# Reshaping an antibody interface with an acyl carrier protein

The starting design is an antibody Fv set against helices and loops of an acyl carrier protein from Xanthocytophaga. None of these antibodies has been made or tested; structures and outcomes alike are computed.

Target sequence: MNIINEKLRHILIDFEIDDRLIPDEALFSDDLGIPYRKIIKLSKRIEKGFSVKAPVSPQHNWNSIADIRNYLYTHIHYSESDC

Starting design: VH: QVQLTESGPGLVAPSQSLSITCTVSGFSLTIYAVHWVRQPPGKGLEWLVVIIGPDNAFYNSALKSRLSISKDNSKSQVFLKMNSLQTDDTAMYYCARLYGEVYWGQGTTLTVSS VL: DIELTQSPATLSVTPGDSVSLSCRASQSVEDDLHWYQQKSHESPRLLIKYATELESGIPSRFSGSGSGTDFTLSINSVETEDFGMYFCQQGETHPRTFGGGTKLEIK

Co-folded model of the target and the binder:
């Protein structure tokens, strides 16, 4: 869990997002002004960094830090538990 | 409305340090990072630095050793410091929000002259 | 660092001409390339974001094209208020960088 959050923070900082300062529920587009193109790039960096696949629908992505964090906790944590 | 305002010393002697402040209103520094950009007279724009969080900033590679940046989110202020000023540091200094809707301050002039 | 090279350095035109300004990146910036206009004694004004998206309030005679390393700002039928400096800026990597600018001048 702590390793997931630290790695996610490193990726988010490259996109000028500090998860310590921004509420997890803030929407990338509506609240942070991040265009769809950048949300796609962020998603690809997370897929590569965590060896996961982002959801395809509805239309390409995670819309907030909360969406990303919940997805990672579910898929990485669940995979570790099911071993 | 969104506004950014730079304030600085105007005139500084060579070898001294620059300190300039960007005061923002209409948005939160916890959400939007503020960038610094300078423009020497009659020349192009040069990106300097952005502060993202307390320990996270990205710097112009050529100027990194002379630049530092900090912010006070509760005061809505961003602070730029540049050491070892020379005459070629004479420029208009802008702060800007470059994410979401784009906003620039009016700029503050720095002259480095003895 | 990504170097942005703008050409030409100066364009001299008559109002009503159509022009194209070039910005080339030393490595791919995908679509993270933005165009600014700057008139004398003013702050830069965003015209085009993400290579092709016209900023709200900008006249439709401005358009952008390109991706990767080669980008073009086009002005269809230049008006007298369009004279000034034009800069490209990349947001793909840190540090952010600007091109050296193109001056659009009358005649």
């Amino acid at each position: 869990m702590n390793i997931i959050n630290e790695k996610l923070r490193h990726i988010l900082i490259d996109f000028e997002i500090d998860d310590r300062l921004i509420p997890d529920e803030a929407l990338f587009s509506d609240d942070l002004g991040i265009p769809y193109r950048k949300i796609i790039k962020l998603s690809k960096r997370i897929e590569k960094g965590f060896s996961v696949k982002a959801p395809v629908s509805p239309q390409h992505n995670w819309n907030s830090i909360a969406d990303i964090r919940n997805y990672l906790y579910t898929h990485i944590h669940y995979s570790e538990s099911d071993c | 409305q969104v506004q950014l305002t730079e304030s600085g010393p105007g005139l500084v002697a060579p070898s001294q340090s620059l300190s300039i402040t960007c005061t923002v209103s209409g948005f939160s520094l916890t959400i939007y990072a503020v960038h610094w950009v300078r423009q020497p007279p009659g020349k192009g724009l040069e990106w300097l630095v952005v502060i993202i969080g307390p320990d996270n900033a990205f710097y112009n590679s050529a100027l990194k050793s002379r630049l530092s940046i900090s912010k006070d989110n509760s005061k809505s202020q961003v602070f730029l410091k540049m050491n070892s000023l020379q005459t070629d540091d004479t420029a208009m200094y802008y702060c800007a929000r470059l994410y979401g809707e784009v906003y620039w301050g009016q700029g503050t002039t720095l002259t480095v002259s003895s | 660092d990504i170097e942005l090279t703008q050409s030409p350095a100066t364009l001299s035109v008559t109002p009503g001409d159509s022009v194209s300004l070039s910005c080339r990146a030393s490595q791919s910036v995908e679509d993270d390339l933005h165009w600014y206009q700057q008139k004398s004694h003013e702050s830069p004004r965003l015209l085009i974001k993400y290579a092709t998206e016209l900023e709200s309030g900008i006249p439709s005679r401005f358009s952008g094209s390109g991706s990767g390393t080669d980008f073009t700002l086009s002005i269809n039928s230049v008006e007298t208020e369009d004279f000034g400096m034009y800069f490209c800026q990349q947001g793909e990597t840190h540090p952010r960088t600007f091109g050296g600018g193109t001056k659009l001048e009358i005649k």

Heavy-chain and light-chain residues carry the prefixes H: and L:, while target residues have none. Numbering is sequential along each chain.

The heavy chain covers hydrophobic target residues, including I13, L32 and I34. Acidic light-chain residues face the basic patch of R37, K38 and K41, and both chains meet at E16. Each round mutates the parent, meaning the best design so far.

## The I13 surface and the light-chain loops

Round 1 combines H:N56R and L:G91V. H:N56 rests on I13 and hydrogen bonds to R20, while L:G91 grazes K38. In this variant, the predicted interaction is greatly weakened. No reliable pose emerges, so repulsion from R20 and crowding by the valine are only possible explanations.

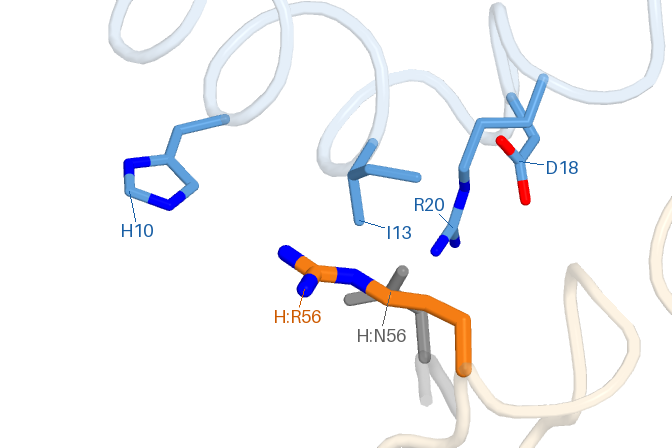
H:N56R near target H10, I13, D18 and R20, with the old side chain gray, the new one orange and target residues blue. The close-ups each come from a single predicted structure, whose polar contacts are dashed; the text follows the consensus of the predictions, so the two can differ.

Round 2 tries L:D32A and L:H94N. The aspartate forms a salt bridge with K38; the histidine lies against D14 and E16, hydrogen bonding to the latter. Modelled binding worsens sharply. Both replacements scarcely reach the target, and H:N56 loses its bond to R20. The smaller side chains probably give up contacts without supplying others.

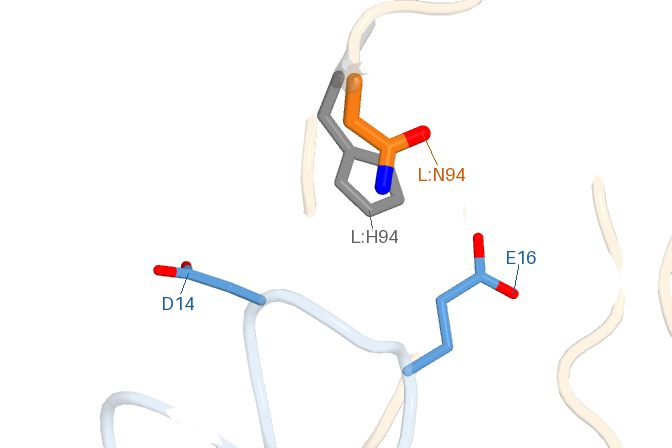
L:H94N beside target D14 and E16.

Round 3 introduces H:Y32H, L:T52D and L:H94F. H:Y32 skims L32 and G33, L:T52 has no stable contact, and L:H94 sits against D14 and E16. As a result of these mutations, predicted affinity is gained, and the variant becomes the parent.

L:D52 forms a salt bridge with R37, L:F94 covers D14 and E16 without the hydrogen bond, and H:H32 remains peripheral. H:Y99 gains contact with F15 and E16, and L:Y50 gains a backbone hydrogen bond with R37. Better charge matching and retained ring packing may both help, though no mutation can be credited alone.

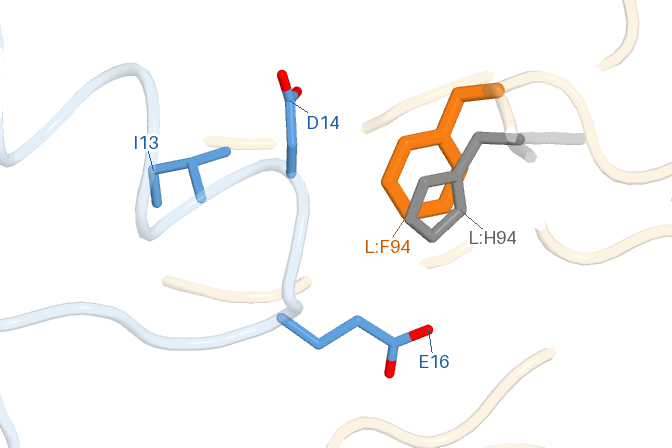
L:H94F beside target I13, D14 and E16.

## The basic patch around R37 and K41

Round 4 makes L:D52W and L:E92W, replacing acids paired with R37 and K41, respectively. In this variant, the computed interaction is much weaker. L:W52 leans on R37, L:W92 hardly reaches K41, and L:D32 and L:Y50 also lose contacts. Aromatic bulk seems a poor substitute for negative charge here.

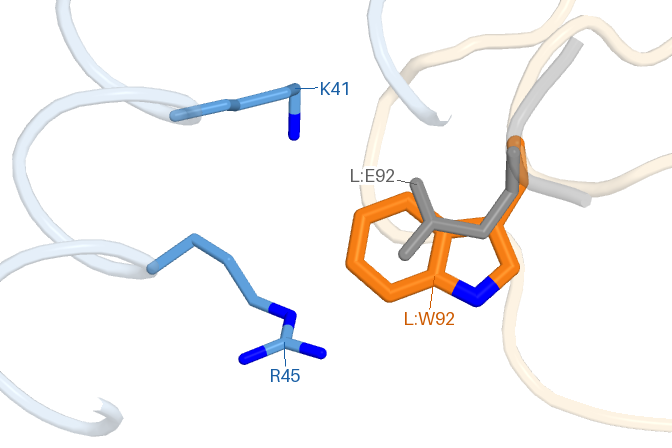
L:E92W near target K41 and R45.

Round 5 combines H:G53R, L:D31Y and L:Y50Q. The glycine brushes D18 and L21, the aspartate pairs with R37 and K41, and the tyrosine covers P35, R37 and K38. Predicted binding worsens greatly. H:R53 adds packing but brings positive charge near R9 and R20. L:Y31 merely rests on R37, L:Q50 covers less surface, and neighbouring salt bridges disappear. Poorer electrostatics on both chains is a likely cause.

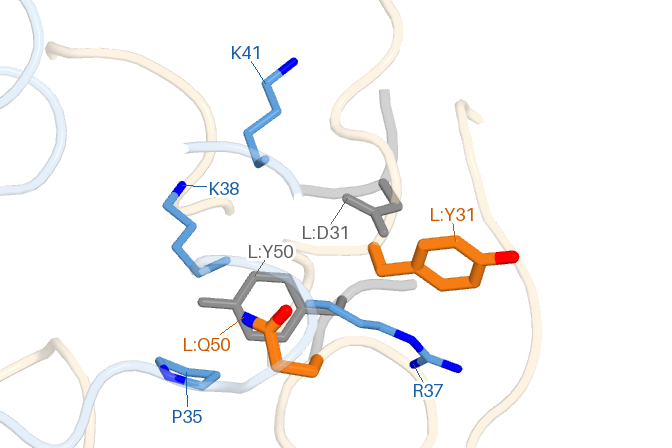
L:Y50Q and L:D31Y with target P35, R37, K38 and K41.

## The heavy-chain loops and the acidic rim

Round 6 makes only H:I52T, at a residue nestled against I13 and E16. As a result, much of the expected affinity is lost, and the complex has no dependable pose. Threonine is branched like isoleucine but smaller and polar, which suggests that this position needs a close hydrophobic fit.

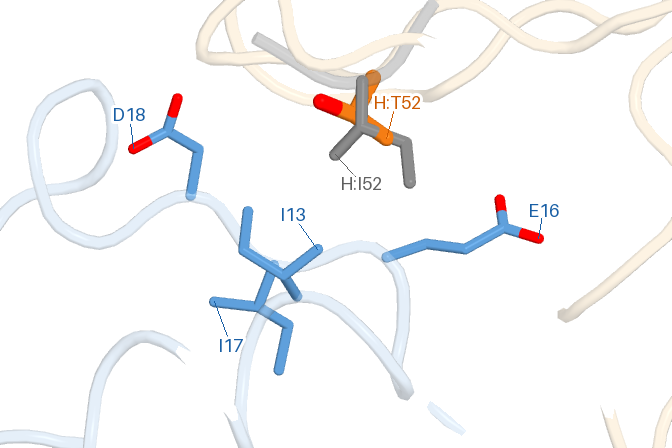
H:I52T laid onto the parent's pose, with target I13, E16, I17 and D18.

Round 7 tries H:A33H, L:E53Q and L:E92W. The alanine just reaches E16, while the glutamates form salt bridges with R37 and K41, respectively. In this variant, the predicted interaction is severely weakened. The pose is too uncertain to read, but crowding near E16 and the removal of negative charge could both contribute.

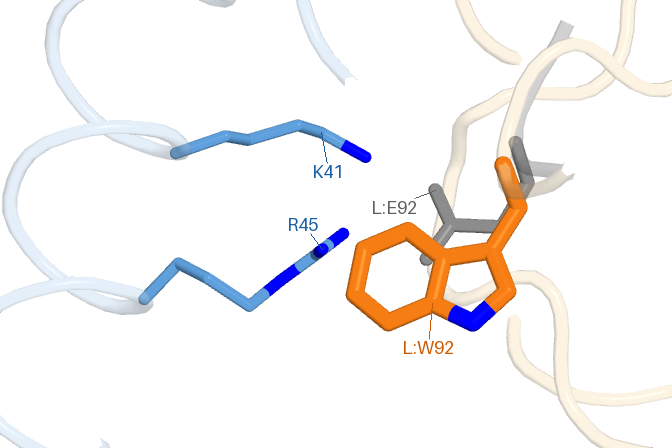
L:E92W with target K41 and R45.

Round 8 pairs H:N56R with H:Y99P. H:N56 touches I13, and H:Y99 spreads across F15, E16, I34 and K38. Modelled binding worsens. The arginine still meets I13, but the proline makes no lasting contact, and L:D32 loses its salt bridges. Emptying this central position probably loosens its surroundings.

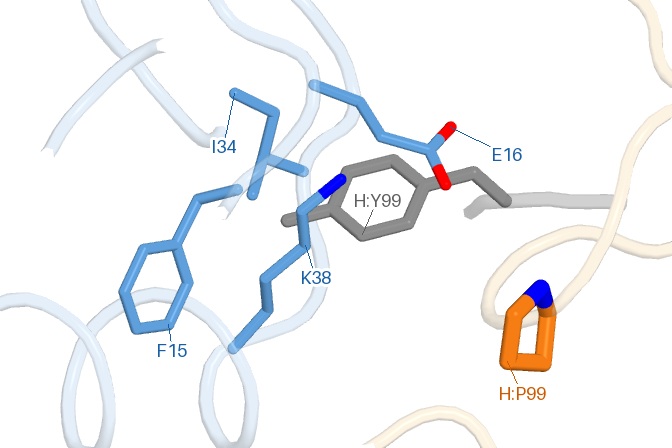
H:Y99P with target F15, E16, I34 and K38.

Round 9 introduces H:P54L and H:N56S, where the old residues touch L21 and I13, respectively. Predicted affinity is gained, and both mutations pass into the parent. H:L54 lies against R20 and L21 and makes a backbone hydrogen bond with D18. H:S56 keeps the I13 contact, and H:I31 now reaches I22. Leucine offers a longer nonpolar side chain and the backbone NH that proline lacks, a plausible benefit, although the serine may share the credit.

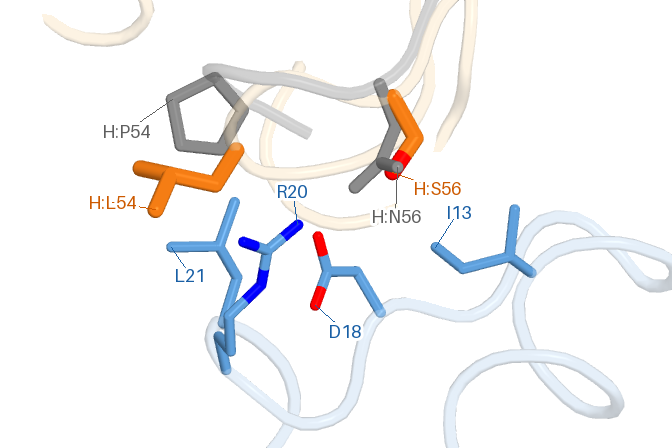
H:P54L and H:N56S with target I13, D18, R20 and L21.

Round 10 makes L:D31N, neutralizing an acid paired with R37 and K41. In this variant, the computed interaction is essentially preserved, and the parent stays as it is. The asparagine hydrogen bonds to K41. That bond and the surrounding acids may make this particular charge dispensable.

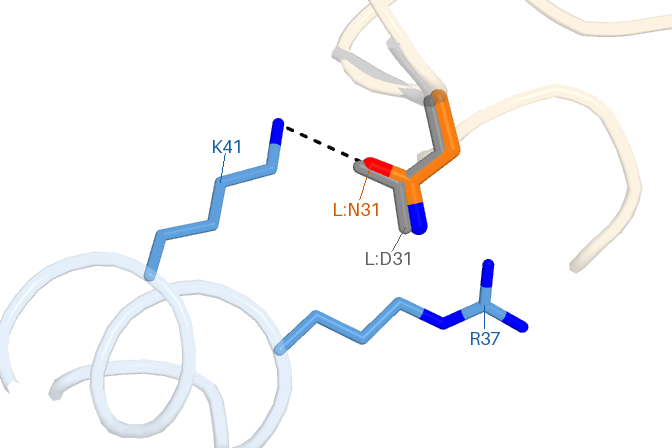
L:D31N beside target R37 and K41.

## The centre around E16

Round 11 combines H:I52H and H:Y99I. H:I52 sits against I13 and E16; H:Y99 covers F15, E16, I34 and K38 and hydrogen bonds to the F15 backbone. Predicted binding worsens sharply. H:H52 loses I13, H:I99 keeps only E16 and K38, and contacts elsewhere with L21, I22 and K41 lapse. Given round 6, the polar residue at H:52 is a reasonable suspect.

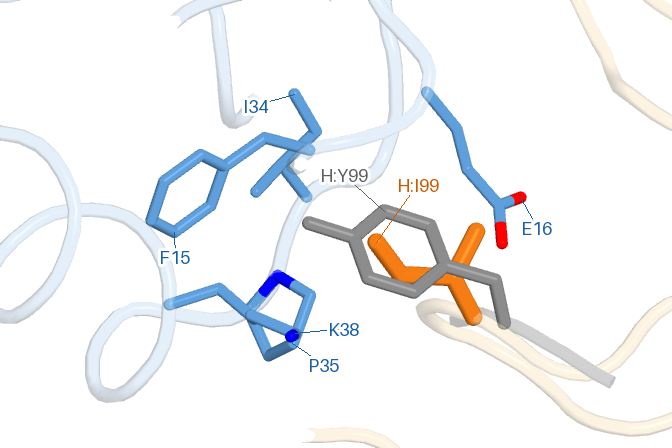
H:Y99I with target F15, E16, I34, P35 and K38.

Round 12 replaces the same tyrosine, with the same contacts, through H:Y99L alone. As a result, expected affinity is gained, and this design becomes the parent. Leucine fits against E16, P35 and K38, while H:A33 settles onto E16 and H:S56 hydrogen bonds to R20. The tyrosine's bond to F15 appears unnecessary, and a more compact hydrophobic group may let the neighbouring loops sit closer.

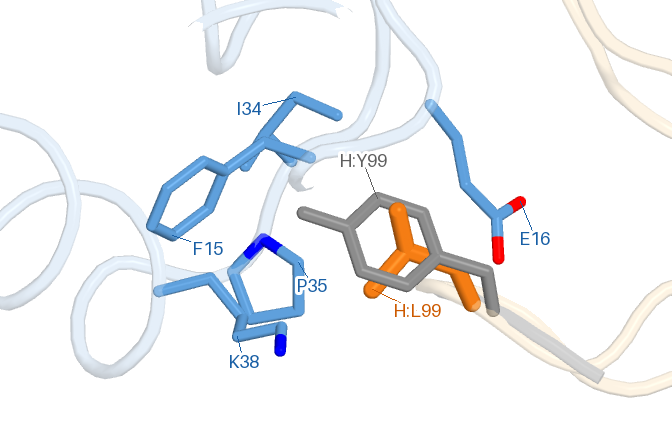
H:Y99L with target F15, E16, I34, P35 and K38.

Round 13 tries H:H35R and H:F58I. The histidine hydrogen bonds to E16, and the phenylalanine covers I13. In this variant, the modelled interaction is weakened. H:R35 forms a salt bridge with E16, but H:I58 scarcely reaches I13. The new ion pair may not repay the lost packing, or arginine may itself fit poorly.

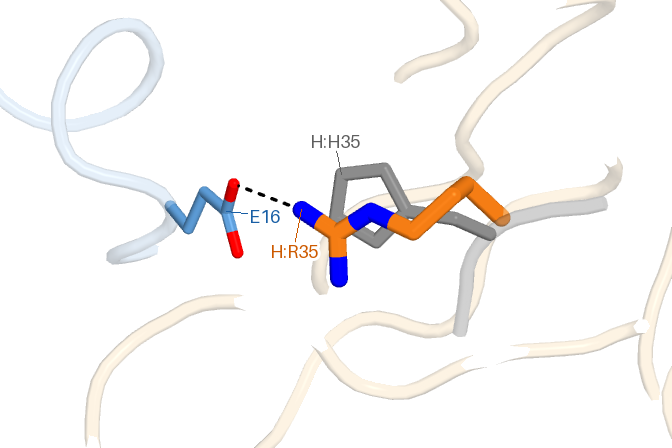
H:H35R beside target E16.

## The D18 to L21 loop and the central contacts

Round 14 makes H:L54T and H:G100L. The leucine lies on R20 and L21, with a backbone bond to D18; the glycine skims G33 and P35. Predicted binding worsens greatly. H:T54 keeps only the backbone bond, and nearby residues let go of R20, L21 and I22. H:L100 gains contact with I34 and P35, but that apparently fails to compensate, and its bulk could add strain.

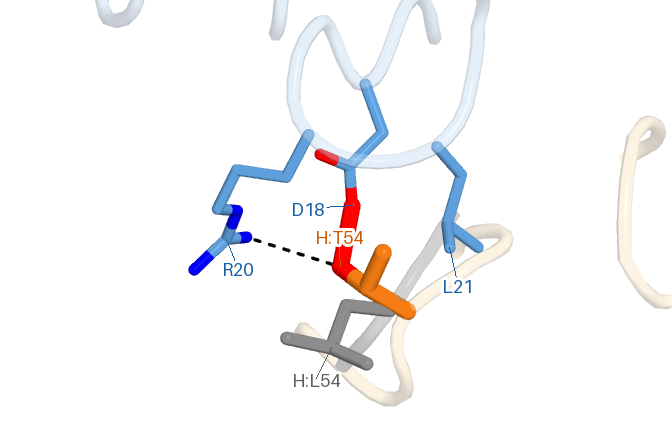
H:L54T with target D18, R20 and L21.

Round 15 pairs H:I52F with H:L54M. The isoleucine contacts I13 and E16, and the leucine contacts D18, R20 and L21. As a result, computed affinity falls. Methionine reproduces the leucine's contacts, and phenylalanine extends to I17 and D18. However, H:S56 leaves I13 and H:D55 approaches the similarly charged D18, so the larger residues may displace the loop.

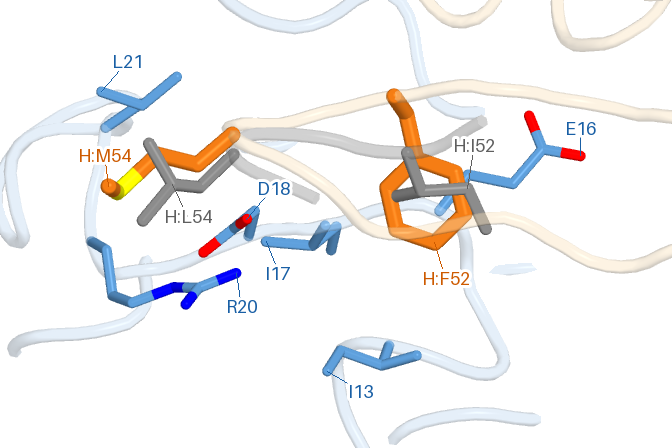
H:I52F and H:L54M with target I13, E16, I17, D18, R20 and L21.

Round 16 introduces H:A33R and L:D32Y. The alanine rests against E16, and the aspartate pairs with K38. In this variant, the predicted interaction is far weaker, with no trustworthy pose. Arginine complements E16 in charge but may have no room, and tyrosine cannot form the salt bridge to K38.

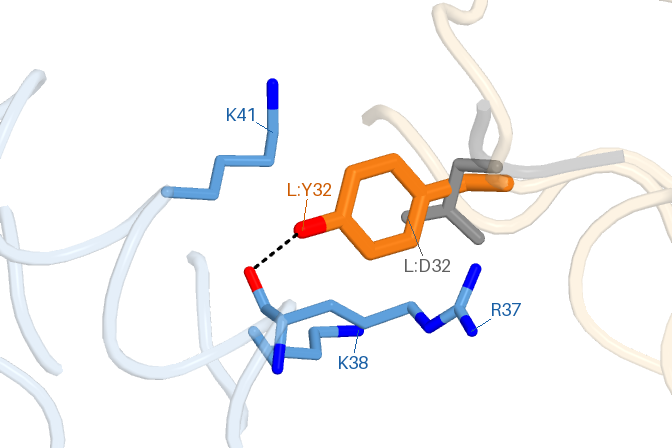
L:D32Y near target R37, K38 and K41.

Round 17 combines H:H35Y, H:L54D and L:D52E. The old residues respectively hydrogen bond to E16, cover R20 and L21, and pair with R37. Modelled binding worsens steeply. H:Y35 only grazes E16, H:D54 only grazes L21, and L:E52 finds no stable partner. Any of these losses could matter, and the glutamate suggests that charge needs suitable geometry too.

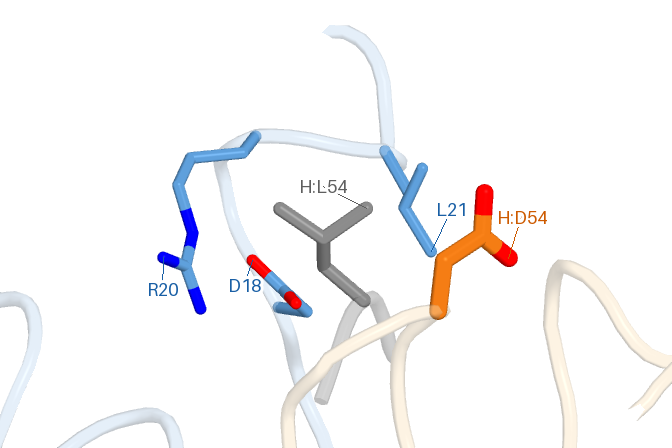
H:L54D with target D18, R20 and L21.

## The whole interface

The best design is the parent from round 12, predicted to bind far better than the start. It carries H:Y32H, H:P54L, H:N56S, H:Y99L, L:T52D and L:H94F.

Final design: VH: QVQLTESGPGLVAPSQSLSITCTVSGFSLTIHAVHWVRQPPGKGLEWLVVIIGLDSAFYNSALKSRLSISKDNSKSQVFLKMNSLQTDDTAMYYCARLLGEVYWGQGTTLTVSS VL: DIELTQSPATLSVTPGDSVSLSCRASQSVEDDLHWYQQKSHESPRLLIKYADELESGIPSRFSGSGSGTDFTLSINSVETEDFGMYFCQQGETFPRTFGGGTKLEIK

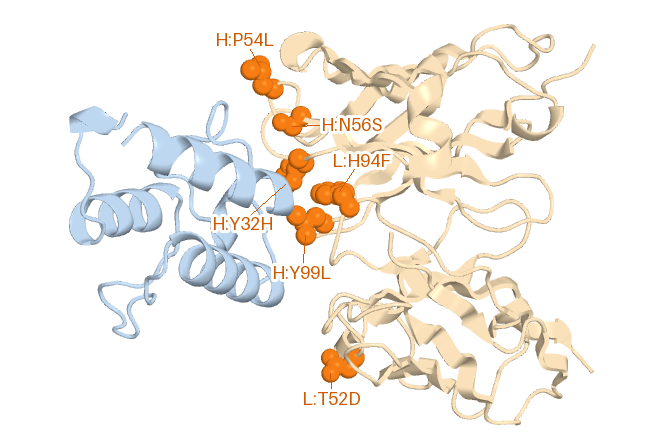
The final complex, with the target pale blue, the binder pale orange and side chains that differ from the start as orange spheres.

The predictions favor well-fitted hydrophobic side chains on the heavy chain. Single mutations give the clearest support to isoleucine at H:52, against I13 and E16, and leucine at H:99, against E16, P35 and K38. Combined mutations point to leucine at H:54 over R20 and L21, and to phenylalanine at H:58 and a small polar residue at H:56 beside I13. Around E16, the favored arrangement has a small H:A33, a hydrogen-bonding H:H35, an aromatic ring at L:94 and a salt bridge from the unvaried L:R96.

Opposite R37, K38 and K41, the predictions favor acids at L:32, L:52, L:53 and L:92 around the ring of L:Y50, while L:31 tolerates asparagine. They argue against trading those acids for bulky aromatics, putting polar side chains at H:52 or H:54, and enlarging H:A33, although most of these cautions rest on mutations made together.